Substitutions in a minibinder against a LytTR family DNA-binding protein

The target was a LytTR family transcriptional regulator DNA-binding domain-containing protein from Aquirufa antheringensis.

Target sequence: MFVKDGFLFNRMSLRIKINDILWIKGLGNYSILILKNGRTYTSSRTLKVFELLLKEHGFIRPSKFSLVNLAYVIMPSKTPVSILQLKPTLEKIPVSRRRHAEIANLLLQYNS

Starting binder: SPEALEEARLARKMRRHIADFRRYARKAGVGTPGEIEAAIRVLRQIPMVDPPGVPDEEEEENEDEEDDNGYTVLSAFADFIRELIAQAAQ

Predicted complex (target, then binder):
């Protein structure tokens, strides 16, 4: 169940807060939620489903393989923005060429 | 019952996932047959965190296309298969 600030999975006695999600990895028709504490959860929902659900929660889509929480992005120092680096893990997330302008614009908006 | 329908949905998805897992393991040349079967046992045990209320949609119609950095669905699956093989060995 999607609730105010996260996902609730009653059968698993599990709550995943949106702010705890670092990024989500796409695996074709699967997704892997990667939390800032290093925990992972596997979903049979596509990355597009998560993109839709998290649309208003500061997630951006740098490629078909990743959905990233902007709160954890280290602001890049050079252009074009071809890689995003995430704070706690220093994970490097590639940005597809066709998305360079869109991602750069979203980063500028987030900082203003 | 709604619970029975959801359980049937999950079962169908798991069967498809296992078929894909075997197919991509063969294509990528990752793992021995024994390692792949052990990894499938791990895969079957993974509880899925599947938000309700939104229909499943395919991410890509052409799964063999690579991104700008050479990543493909096959590359992503190969990494996942290696992770599950490692988990099964613990």
């Amino acid at each position: 169940m999607f609730v105010k600030d996260g996902f609730l999975f009653n059968r698993m006695s599990l709550r995943i807060k949106i702010n705890d999600i670092l990024w989500i990895k796409g695996l074709g028709n699967y997704s892997i939620l990667i939390l800032k504490n290093g925990r992972t959860y596997t979903s049979s929902r596509t990355l597009k489903v998560f993109e839709l659900l998290l649309k208003e929660h500061g997630f951006i889509r740098p490629s078909k393989f990743s959905l990233v929480n902007l709160a954890y992005v280290i602001m890049p120092s050079k252009t074009p923005v071809s890689i995003l680096q995430l704070k706690p893990t220093l994970e490097k997330i590639p940005v597809s060429r066709r998305r360079h302008a869109e991602i750069a614009n979203l980063l500028l908006q987030y900082n203003s | 019952s709604p619970e029975a329908l959801e359980e049937a949905r999950l079962a169908r998805k798991m069967r498809r996932h296992i078929a894909d897992f075997r197919r991509y393991a063969r294509k990528a040349g990752v793992g021995t047959p024994g390692e792949i079967e052990a990894a499938i046992r791990v895969l079957r045990q993974i509880p899925m965190v599947d938000p309700p209320g939104v229909p499943d949609e395919e991410e890509e119609e052409n799964e063999d296309e690579e991104d700008d950095n050479g990543y493909t669905v096959l590359s992503a699956f190969a990494d996942f298969i290696r992770e599950l093989i490692a988990q099964a060995a613990q």

All structures and binding outcomes here were computed, and none was measured.

The first mutant changed H to R at position 17, in the binder's first helix, and was predicted to bind far worse. H17 had rested against target Y30 and S44, whereas the mutant could not be placed reliably. A long, charged side chain may have suited this spot poorly.

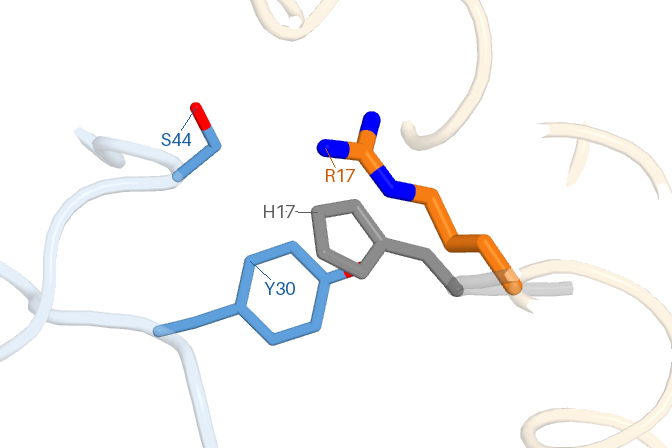
H to R at binder position 17, with the old side chain gray, the new one orange, and target Y30 and S44 blue. Throughout, dashed lines are the polar contacts of just the one model drawn; the discussion ignores those that don't recur across predictions.

Changing N to Q at loop position 69 was also expected to hurt badly. The binding mode became uncertain, although N69 had made no consistent contact with the target, so the contacts offered no explanation.

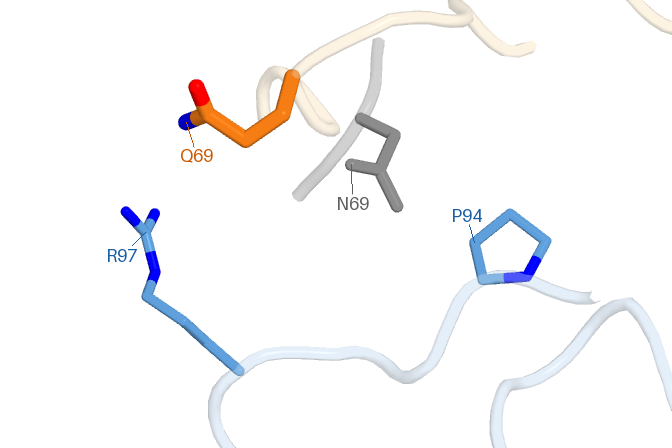
N to Q at position 69, laid onto the earlier pose, with target P94 and R97.

K to Q at position 13, in the first helix, was predicted to impair binding severely. K13 had lain against target S44 and hydrogen-bonded to its backbone, despite the like charge of target R45 nearby. Q13 held no lasting contact, and the binder shifted, losing backbone hydrogen bonds from its V49 and P51. Lysine's reach probably mattered more than the repulsion.

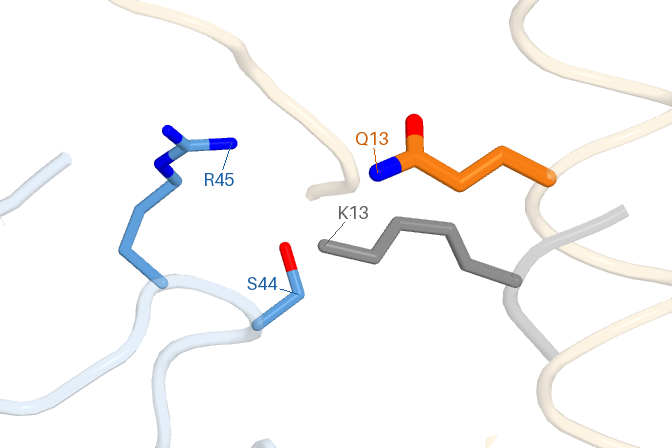
K to Q at position 13, with target S44 and R45.

With V to M at loop position 49, the binder was predicted to bind much worse. V49 had nestled among target F9, M12, L33 and Y41 while its backbone paired with T42. The mutant had no dependable pose. A short, beta-branched residue favors extended backbone and may have fitted better than flexible methionine.

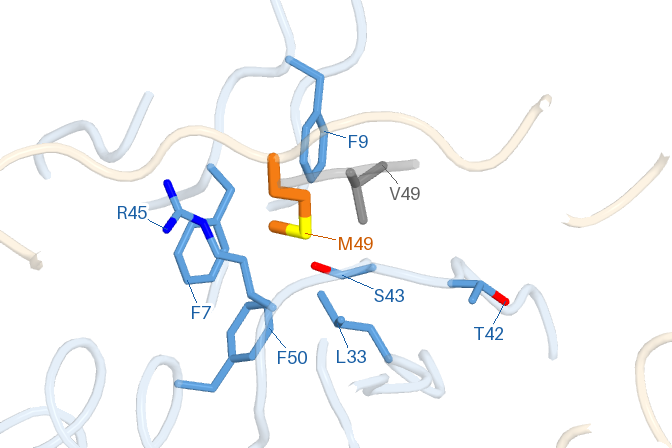
V to M at position 49, with target residues including F9, L33, T42 and S43.

E to A at position 3, early in the first helix, was expected to help greatly, and this mutant became the working design. E3 had only grazed target R11, and A3 made no regular contact. The pose shifted, bringing binder I46 and P47 against target Y41 and giving H17 a backbone hydrogen bond to target Y30. Any benefit was presumably indirect.

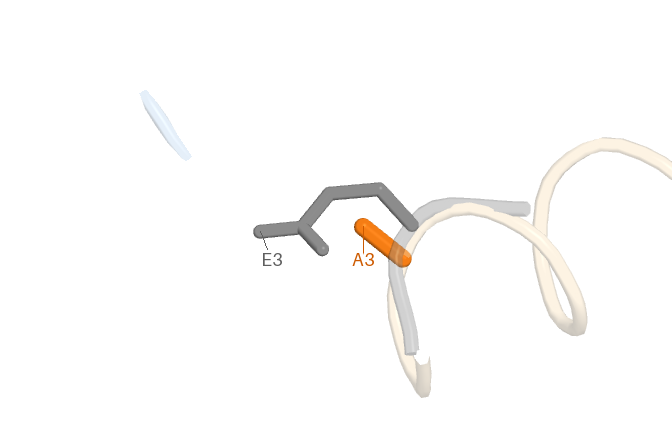
E to A at position 3, with the old binder laid onto the new pose and no target residue close enough to draw.

The next mutant combined H to Y at position 17 with D to N at loop position 50 and was predicted to bind far worse than the working design. In a different pose, Y17 still touched target Y30 but lacked the backbone hydrogen bond. D50 had hydrogen-bonded to target S43 and S44, while N50 merely brushed target R45 and V49. Either the larger ring or the lost charge could have been responsible.

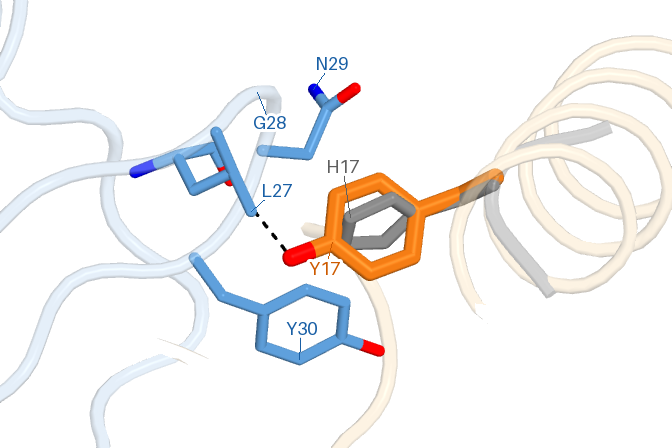
H to Y at position 17, with the old binder laid onto the new pose, near target N29 and Y30.

In the third helix, F to M at position 77 and F to I at position 80 were together expected to hurt considerably. Both new residues still met target L27, but position 80 traded target I32 for K25, and the pose shifted. Broad aromatic rings may have covered this hydrophobic patch better, though the substitutions were not tested separately.

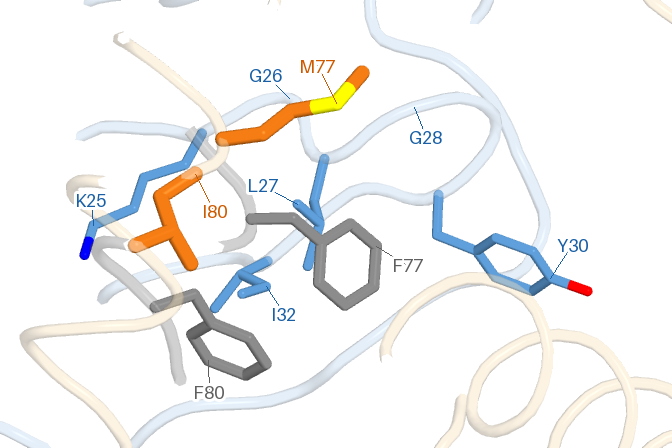
F to M at position 77 and F to I at position 80, with target K25, L27, Y30 and I32.

E to H at loop position 61 was predicted to impair binding. E61 had lain against target G28 and made a backbone hydrogen bond to N29, and H61 kept neither contact. Binder E57 also loosened its hold on target T46, suggesting that the disturbance spread along the loop.

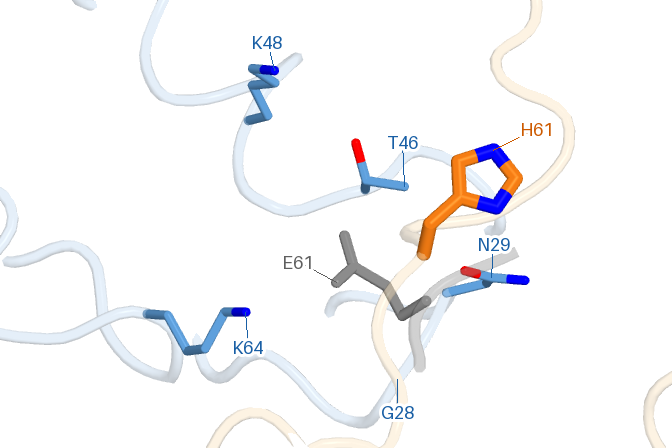
E to H at position 61, with target residues including G28, N29 and T46.

A charge reversal in the same loop, E to R at position 57, was expected to hurt severely. E57 had hydrogen-bonded to both the side chain and backbone of target T46 and touched target V49. R57 found no stable partner, and the binder moved. Arginine cannot accept hydrogen bonds as a carboxylate does, and target R45 may have repelled it.

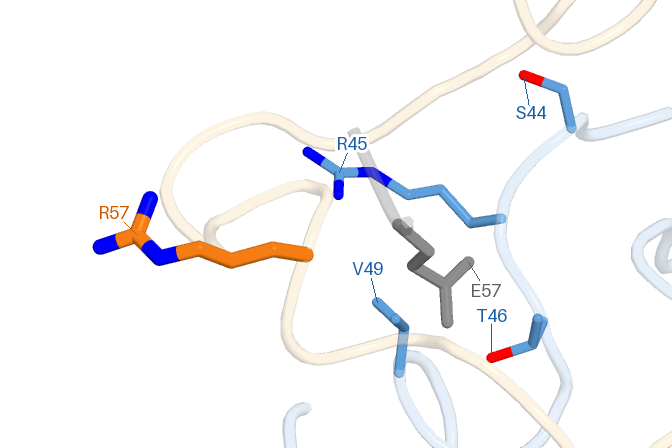
E to R at position 57, with target S44, R45, T46 and V49.

The mutant with D to W at loop position 68 was predicted to bind far worse. D68 had sat against target S96 and R97, hydrogen-bonding to the backbone of R97 and R98. With tryptophan, no convincing complex emerged. The site likely called for a small acid rather than a bulky ring.

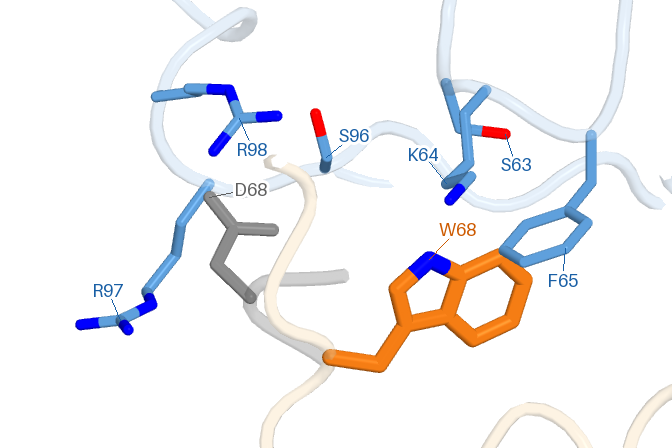
D to W at position 68, laid onto the earlier pose, with target residues including S96, R97 and R98.

Pairing N to E at position 62 with Y to A at position 71, both in the loop, left predicted binding about the same, and neither was kept. Position 62 lost only a glancing contact with target K64, and A71 still touched target F65. The tyrosine ring seemed dispensable in this combination.

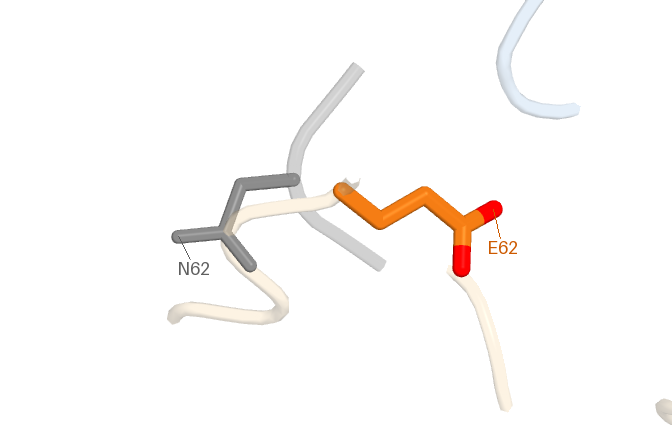
N to E at position 62, with no target residue close enough to draw.

P to K at position 55 with E to P at position 60 was expected to make little difference, so the working design stood. Before and after, these loop positions only skimmed target R45 and N29, respectively, which probably explained their tolerance.

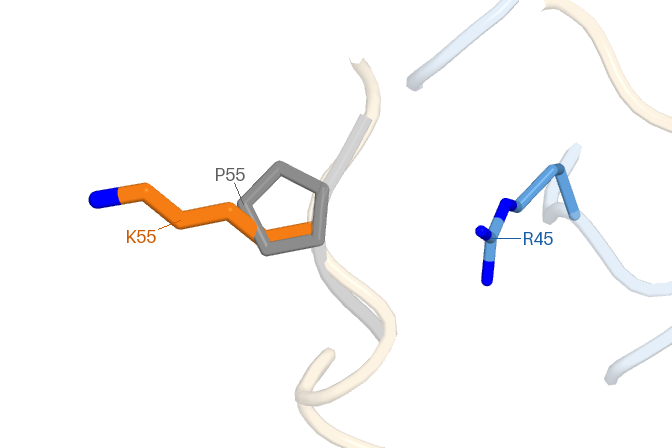
P to K at position 55, with target R45.

V to K at position 49 together with D to N at position 68 was predicted to impair binding sharply. The binder took another pose, in which K49 made a backbone hydrogen bond to target R45, giving up valine's hydrophobic contacts and pairing with target T42. N68 lost the hydrogen bonds to target R97 and R98. Both positions had proved sensitive alone, so either could have caused the drop.

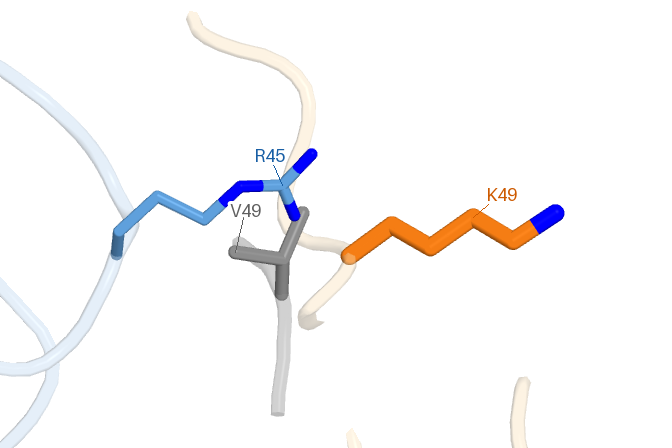
V to K at position 49, with the old binder laid onto the new pose, near target R45.

D to N at loop position 56 was expected to hurt a great deal. D56 had formed a salt bridge with target R45, while N56 made no persistent contact, and binder V54 lost its backbone hydrogen bond to that arginine too. Because the two side chains are nearly the same size, charge was the likely cause.

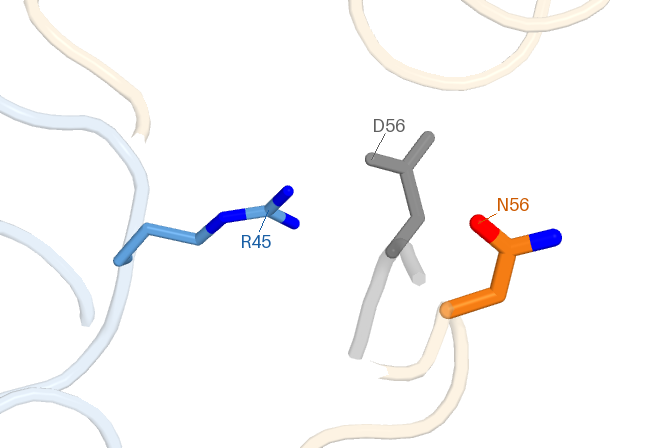
D to N at position 56, with target R45.

Predicted binding was essentially unchanged by I to W at loop position 46, which was not retained. I46 had leaned on target Y41, whereas W46 spread over I32, T40 and T42. Binder D50 meanwhile lost hydrogen bonds to target S43 and S44, perhaps offsetting the broader packing.

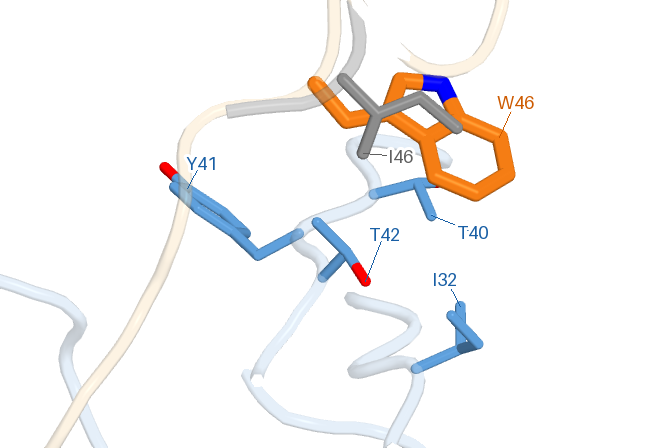
I to W at position 46, with target I32, T40, Y41 and T42.

H to L at position 17 combined with N to D at position 69 was predicted to improve binding, and both were kept. L17 preserved histidine's contacts with target Y30 and also reached T42, to which binder P47 gained a backbone hydrogen bond. D69 gave up asparagine's faint contacts with target P94 through R97. A compact hydrophobe may have suited position 17 better than arginine or tyrosine, and the extra acid may have complemented the basic target, but neither substitution was isolated.

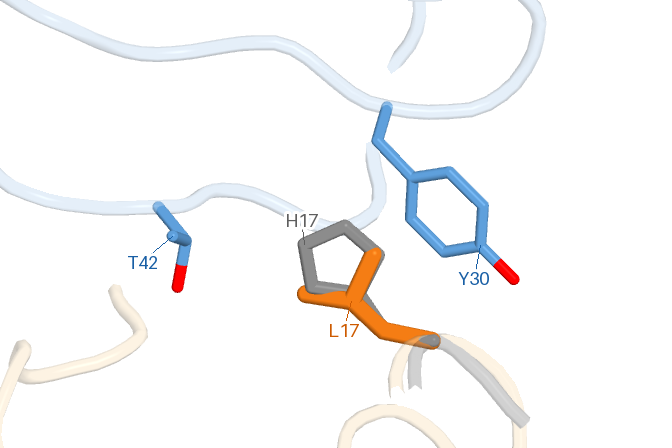
H to L at position 17, with target Y30 and T42.

This mutant was the best design overall, carrying A3, L17 and D69. It had a confidently modelled interface and was predicted to bind far better than the starting binder.

Final binder: SPAALEEARLARKMRRLIADFRRYARKAGVGTPGEIEAAIRVLRQIPMVDPPGVPDEEEEENEDEEDDDGYTVLSAFADFIRELIAQAAQ

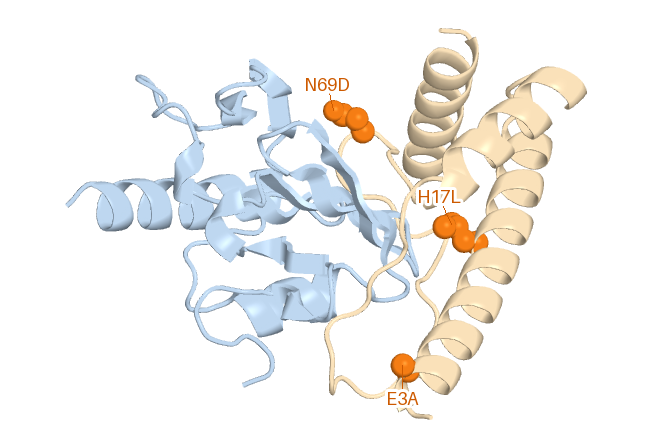
The final complex, with the target pale blue, the binder pale orange and side chains that differ from the start as orange spheres.

Against this target, the predictions favored an extended binder loop paired with the backbone of target T42, with a compact, branched hydrophobe at position 49. They favored acids along that loop: D56 for target R45, E57 for T46, E61 near G28 and N29, and D68 for the backbone at R97. D50 beside target S43 and S44 probably belonged with them, though it was never changed alone.

In the binder's helices, the predictions favored lysine at 13 against target S44 and alanine at 3. On the evidence of paired substitutions, they also favored leucine at 17 against target Y30 and T42, and phenylalanines at 77 and 80 over target L27. Binder positions 46, 55, 60, 62 and 71 appeared tolerant. The changes to avoid were neutralizing or reversing the contacting acids, putting long side chains at 49, and introducing arginine at 17, tryptophan at 68 or glutamine at 69.